Client: A tryptophan near the target's N-terminus stands out at this site. The target is a helix-turn-helix domain protein from Clostridiaceae, possibly just one domain of it, and the binder is a nanobody.

Target: MAWLLLKAASRKTGHPEHRLRQWCKQKKIRFNMAGNRYIINDEWLDEDLEKMALENIKPQNNKNEYGKLRKINA

Starting nanobody: DVQLQESGGGSVQAGGSLTLSCTASGLTDRDNITGWYRQAPGKERELIATINNNGFTNYKDSVQGRFIITRDNTGDNTKSTVTLQMNRLKPEDTAVYYCNTYVLATLRHTWGQGTRVTVSS

Predicted structure:
Amino acid sequence: MAWLLLKAASRKTGHPEHRLRQWCKQKKIRFNMAGNRYIINDEWLDEDLEKMALENIKPQNNKNEYGKLRKINA
Amino acid sequence: DVQLQESGGGSVQAGGSLTLSCTASGLTDRDNITGWYRQAPGKERELIATINNNGFTNYKDSVQGRFIITRDNTGDNTKSTVTLQMNRLKPEDTAVYYCNTYVLATLRHTWGQGTRVTVSS
């Protein structure tokens, strides 16, 4: 488990630093501050980006089979 | 060297509450992130809550709104206590809970020994 500065998070994910910073400010990505610098937990970054990706791919089929299948375990 | 001691674990019924404490000693710098991790049987250890030296907090979604991490700033800068108040506990919260301090000057983690929490149906 690692805490990543924005440059390292950018290299890992392929997203520009400014976009990652913006997502932190919007509370889409969890973060902490080291002095004035953003640090992001590697595990939470993966979870947050996955959550955002799922929201982007389901708007046209938001009542679809994927949603129903995932709810079977509830 | 930083040393961590957890306390407060135990068994409770679903819907109950527990308070975990983590006392850190030997801190040479107050610029650190203290967090709680947990590991359920057969699962990977996961980060569930963090607090920095200014009181800024973050939570994993599964505990947001139920768990509250706080920091006691009444000691000197070589000693601190971080508390995790766990409310509305569920059986899936059953795990060994570990305190961790990430010291930003050294980029090093220090781990506690863990305290077991069991939540019964």
């Amino acid at each position: 488990m690692a805490w990543l500065l924005l440059k390292a998070a950018s290299r890992k994910t392929g997203h520009p630093e400014h976009r990652l910073r913006q997502w932190c400010k919007q509370k889409k990505i969890r973060f902490n501050m080291a002095g004035n610098r953003y640090i992001i937990n590697d595990e939470w970054l993966d979870e947050d980006l996955e959550k955002m990706a799922l929201e982007n791919i389901k708007p046209q089929n938001n009542k679809n089979e994927y949603g129903k299948l995932r709810k079977i375990n509830a | 060297d930083v040393q961590l001691q957890e306390s407060g674990g135990g068994s409770v019924q679903a819907g109950g509450s527990l308070t975990l404490s983590c006392t850190a000693s030997g801190l040479t710098d107050r610029d650190n992130i203290t967090g709680w991790y947990r590991q359920a049987p057969g699962k990977e250890r996961e980060l569930i809550a963090t607090i920095n030296n200014n009181g800024f907090t973050n939570y994993k979604d599964s505990v947001q709104g139920r768990f509250i991490i706080t920091r006691d700033n009444t000691g000197d800068n070589t000693k601190s206590t971080v508390t995790l108040q766990m409310n509305r506990l569920k059986p899936e919260d059953t795990a060994v809970y570990y305190c961790n301090t990430y010291v930003l000057a050294t980029l090093r983690h220090t781990w506690g020994q863990g305290t077991r929490v069991t939540v019964s149906s």

Consultant: That is the target's Trp3, a loop residue against which the nanobody's Ile33, Leu47, Thr50 and Tyr102 all rest. Numbering is sequential along each chain, not by an antibody scheme. Every structure here, and every verdict on binding, comes from computation rather than measurement. Each design is compared with the reference, the best one so far.

Client: What does N58F in CDR2 do?

Consultant: It is predicted to impair binding. The binder's Asn58 lies against target Arg30 and Trp44 and hydrogen-bonds to the backbone of Phe31. The mutant cannot be placed reliably, but phenylalanine is bulkier and cannot make that bond, which may explain the loss.

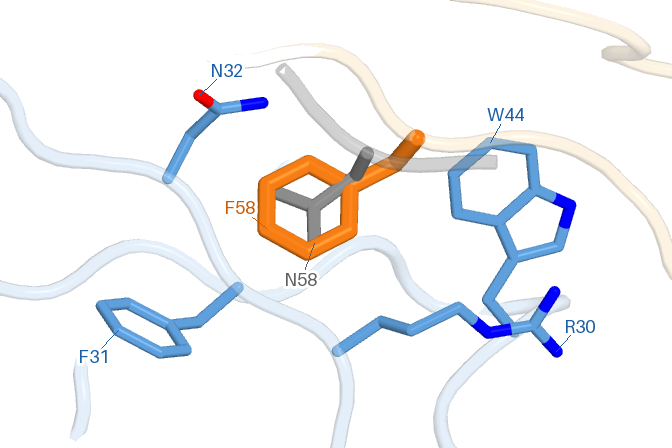
N58F near target Arg30, Phe31 and Trp44, with the old side chain gray, the new one orange and target residues blue. The close-ups each come from a single predicted structure, whose polar contacts are dashed; the text goes by what most predictions agree on, which may be fewer bonds.

Client: And I33Q in CDR1, with H109W in CDR3?

Consultant: The pair underperforms in silico. Ile33 sits against the target's Trp3, Asn32 and Ile39, while His109 only grazes Met1 and Trp3. Polar glutamine may suit that largely greasy patch poorly, but the new pose is uncertain and neither mutation can be blamed alone.

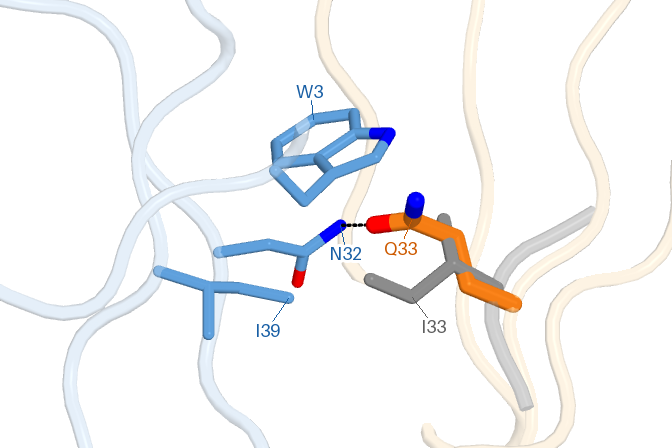
I33Q beside target Trp3, Asn32 and Ile39.

Client: How about F56R, in CDR2?

Consultant: Predicted affinity falls. Phe56 leans on the target's Phe31 and Asn32. No dependable pose emerges with arginine, whose flexible, charged side chain is plausibly a poor substitute beside an aromatic ring.

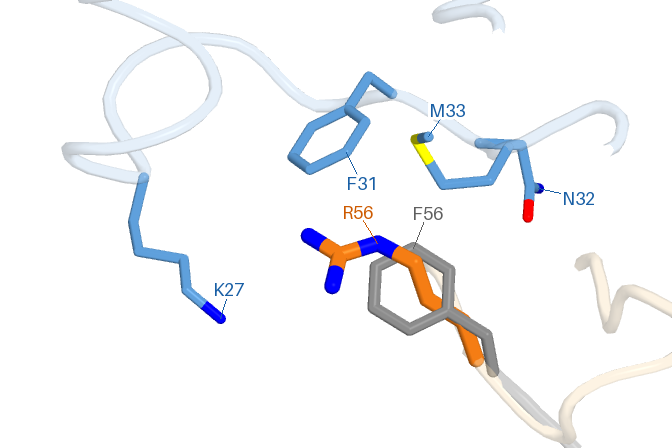
F56R with target Lys27, Phe31, Asn32 and Met33.

Client: What about N52Y in the same loop?

Consultant: That design is less likely to bind, by the model. Asn52 just brushes the target's Asn32 and Met33. A large ring might crowd that strand, though the mutant's placement is too uncertain to tell.

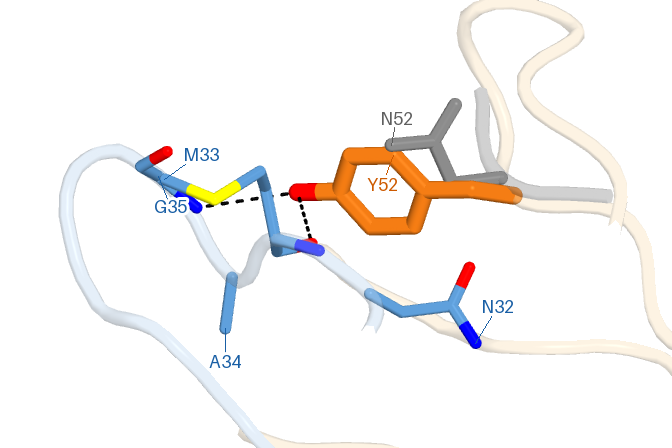
N52Y alongside target Asn32 through Gly35.

Client: Suppose Y59Q in CDR2 comes with Y102K in CDR3?

Consultant: Together they are predicted to diminish binding, and the pose is unresolved. Tyr59 bonds to target Arg30 through its backbone, which glutamine could also do, whereas Tyr102 lays a ring against Trp3. Losing that ring is a plausible cause, but this design does not separate the mutations.

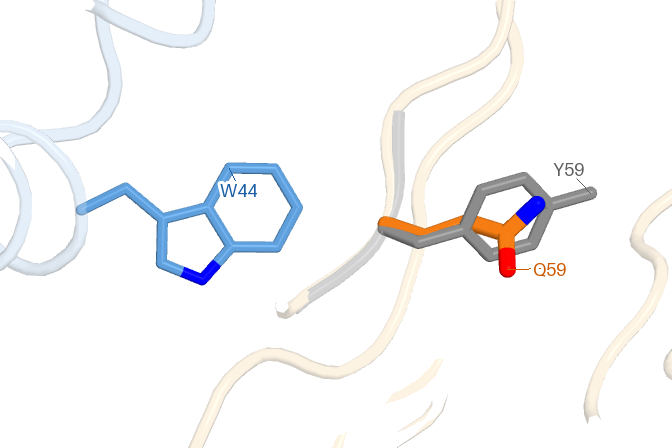
Y59Q near target Trp44, with the variant laid onto the earlier design's pose.

Client: What happens with H109A?

Consultant: Predicted affinity is about unchanged, so the reference stays. His109 hardly reaches the target's Met1 and Trp3, so there is probably little to lose, although the alanine version has no trustworthy pose.

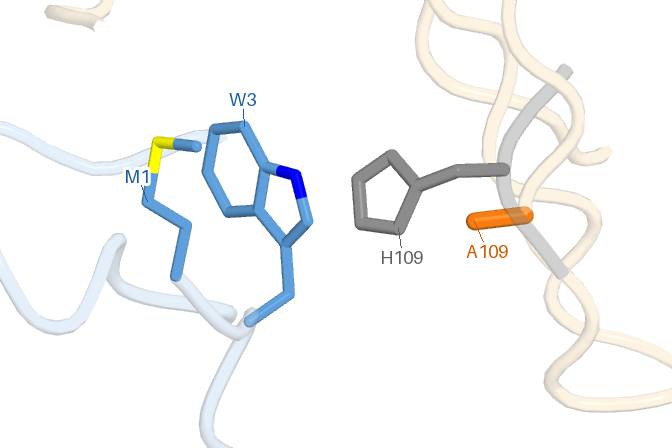
H109A near target Met1 and Trp3.

Client: And Y102F?

Consultant: It performs about level in silico and is not kept. Phenylalanine meets the target's Trp3 as tyrosine does, suggesting the hydroxyl is dispensable. Elsewhere, the binder's Arg45 gains contact with Met1, and its Phe56 loses packing against Asn32.

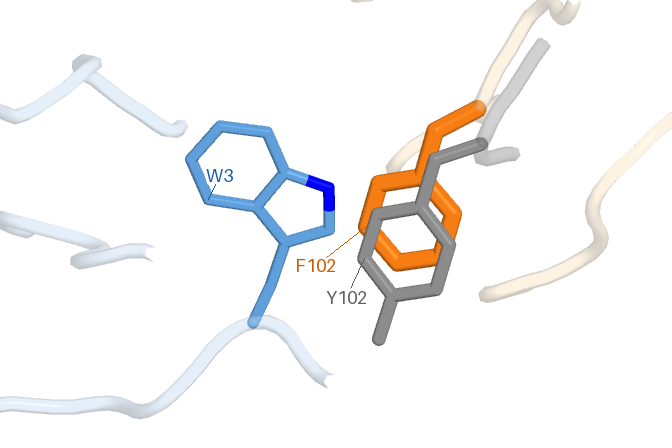
Y102F against target Trp3.

Client: What does F56V give?

Consultant: It is about as likely to bind, by the model. Valine is hydrophobic but much smaller than the ring that rests on target Phe31 and Asn32. Without a credible pose, the contacts cannot explain this tolerance. The starting design remains the reference.

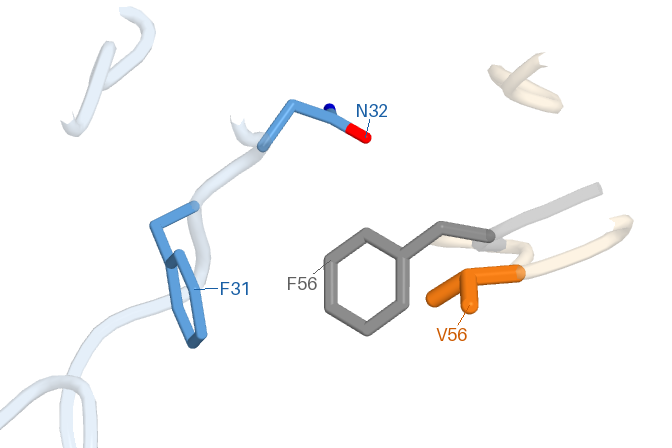
F56V next to target Phe31 and Asn32.

Client: How do D29S in CDR1 and N53Y in CDR2 fare together?

Consultant: Predicted affinity rises sharply, and this becomes the reference. Neither position touches the target consistently, before or after. Their neighbors do: the binder's Asp31 now hydrogen-bonds to the backbone of target Gly35, and its Asn52 packs and hydrogen-bonds with target Asn32. The loops may settle into a better shape, though neither mutation can be credited separately.

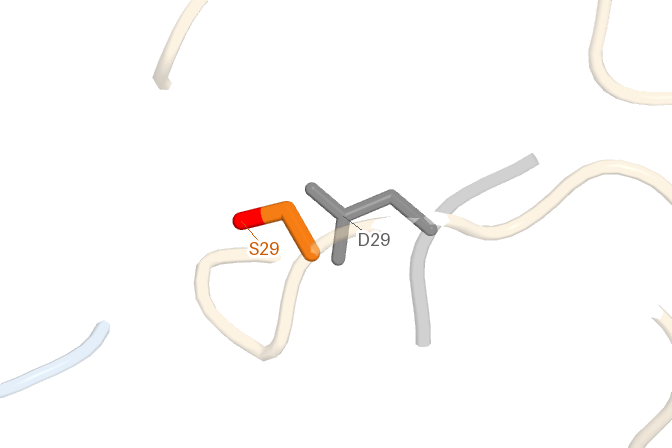
D29S, with no target residue close enough to be drawn.

Client: What about N32Y, at the binder's own Asn32 in CDR1?

Consultant: It underperforms badly in silico. Neither side chain holds a lasting target contact, yet the target's Asn32 loses its packing and hydrogen bond with Asn52, and its bond to the backbone of Phe56. In this sequence, the tyrosine seems to disturb CDR2 indirectly.

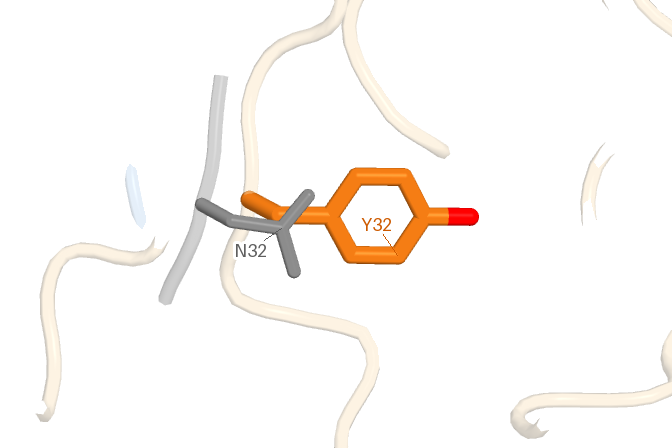
N32Y, with no target residue near enough to show.

Client: And F56I?

Consultant: The model makes it less likely to bind. Isoleucine keeps the backbone bond and packing with target Asn32, but trades Phe31 for Met33. Lost ring-to-ring contact could matter, although valine's tolerance in the starting design argues against a strict need for an aromatic.

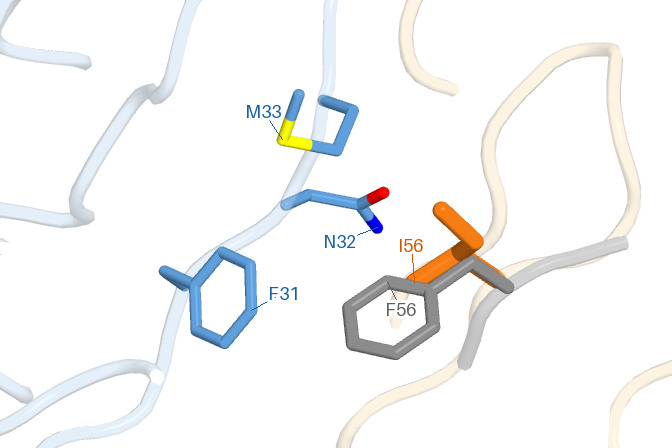
F56I beside target Phe31, Asn32 and Met33.

Client: How does T50D in CDR2 do?

Consultant: It is predicted to leave binding much the same, so Thr50 stays. Aspartate preserves the hydrogen bond to target Asn32 and the contact with Trp3, while giving up Trp44. A small hydrogen-bonding side chain may be enough here.

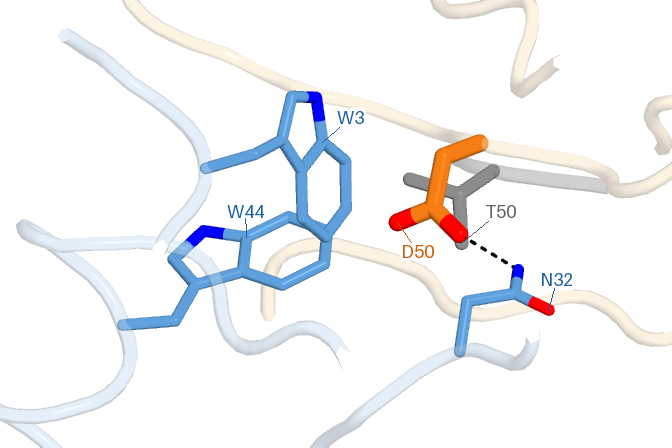
T50D among target Trp3, Asn32 and Trp44.

Client: What about Y102K alone?

Consultant: Predicted affinity falls steeply. Tyr102 rests on the target's Trp3, and with lysine no convincing complex forms in the model. Since phenylalanine is tolerated, the likely need is a flat ring against the tryptophan.

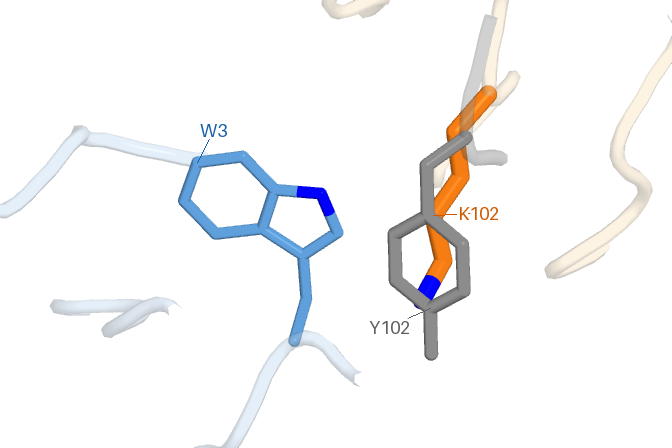
Y102K near target Trp3.

Client: And F56Q together with N58I?

Consultant: They are predicted to impair binding severely, with no secure pose. Glutamine removes the ring beside target Phe31 and Asn32, and isoleucine cannot replace Asn58's hydrogen bond to the Phe31 backbone. Either change, or both, could be responsible.

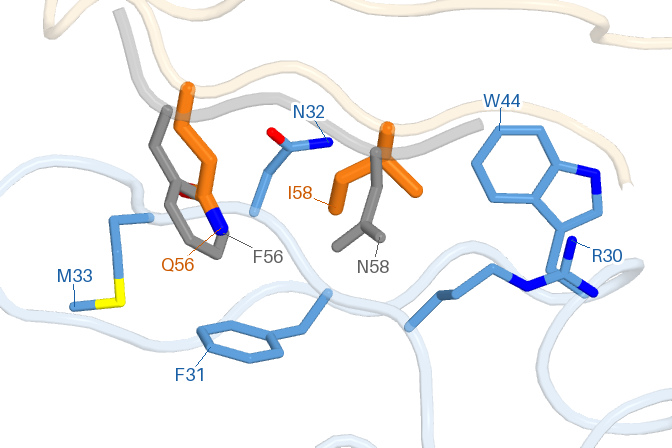
F56Q and N58I with target Arg30, Phe31, Asn32, Met33 and Trp44.

Client: What does I33V do?

Consultant: It is predicted to improve binding and becomes the reference. Valine keeps isoleucine's contacts with target Trp3, Asn32 and Ile39, and adds Ala34. One carbon smaller but still hydrophobic, it may let CDR1 sit closer to the strand.

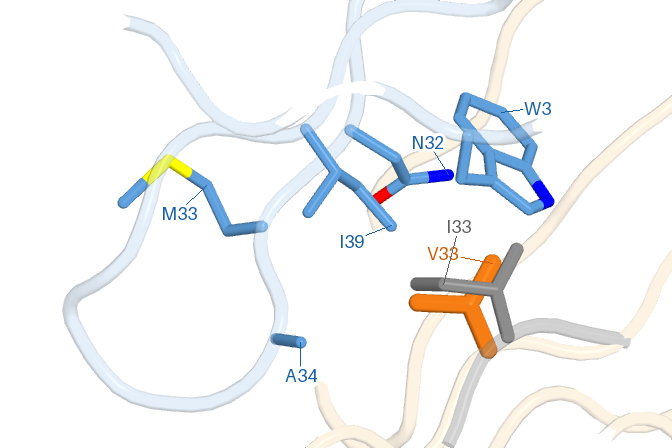
I33V with target Trp3, Asn32, Ala34 and Ile39.

Client: And N32Y on this reference?

Consultant: Here it is predicted to boost binding, and it is carried forward. The binder's Asn32 has no stable contact, whereas Tyr32 skims target Met33 and Ala34, and Asp31 and Val33 lose their packing against Ala34. Those contacts do not explain the gain. The only sequence difference from the earlier N32Y design is Val33, so perhaps the smaller neighbor lets the loop accommodate the ring.

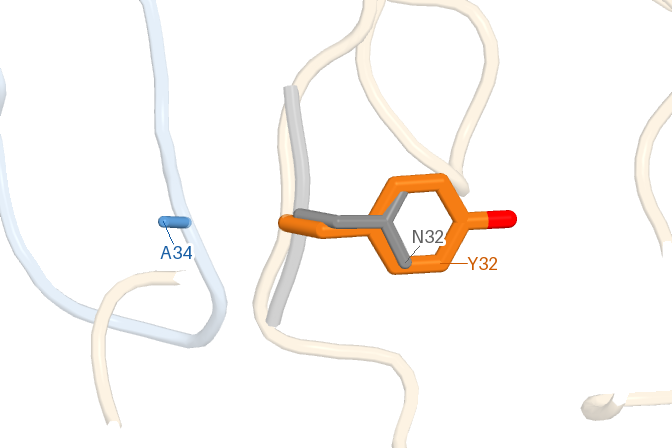
N32Y near target Ala34.

Client: What about N54D in CDR2?

Consultant: Predicted affinity holds about steady, and the reference stands. Neither asparagine nor aspartate engages the target persistently, so the added charge probably has little to act on.

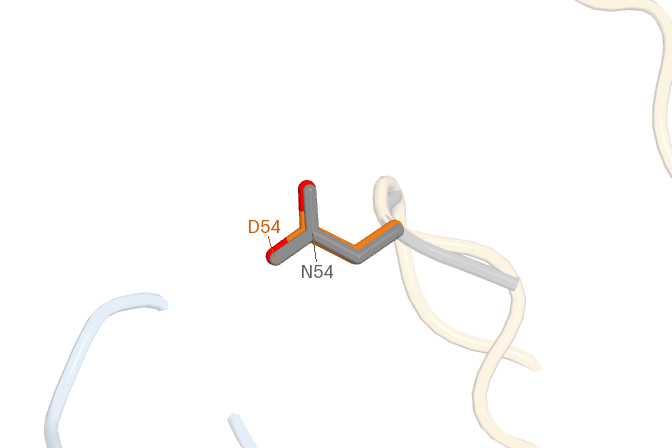
N54D, with no target residue within drawing range.

Client: Which design is best overall?

Consultant: The one carrying D29S, N32Y, I33V and N53Y. It far outperforms the start in silico, and its interface is modelled with confidence.

Final nanobody: DVQLQESGGGSVQAGGSLTLSCTASGLTSRDYVTGWYRQAPGKERELIATINYNGFTNYKDSVQGRFIITRDNTGDNTKSTVTLQMNRLKPEDTAVYYCNTYVLATLRHTWGQGTRVTVSS

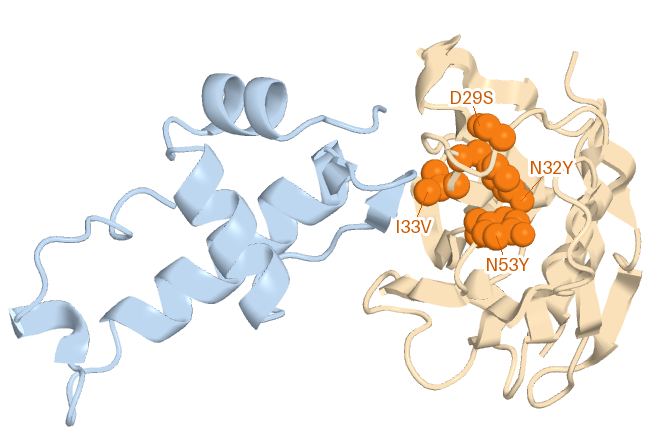
The whole final complex, with the target pale blue, the binder pale orange and side chains that differ from the start as orange spheres.

Client: So what does this target want from a binder?

Consultant: The predictions favor hydrophobic cover for the target's Trp3, with a compact valine at binder position 33 and an aromatic ring at 102. Framework Leu47 spans the target's Trp3 and Trp44.

Along the target's stretch from Arg30 to Gly35, they favor hydrogen bonds: from a small polar residue at binder position 50, from Asp31, Asn52 and Asn58, and from the backbone at 56 and 59. Phenylalanine is the best-supported choice at 56. The binder's Lys60 forms salt bridges with target Glu43 and Glu47, and its Asp61 with Arg30 and Lys51, though neither position is varied here.

Away from direct contact, the predictions favor Ser29 and Tyr53 as a pair, and Tyr32 with Val33 rather than Ile33. They argue against lysine at 102, arginine or isoleucine at 56, and bulky rings in place of the binder's Asn52 or Asn58.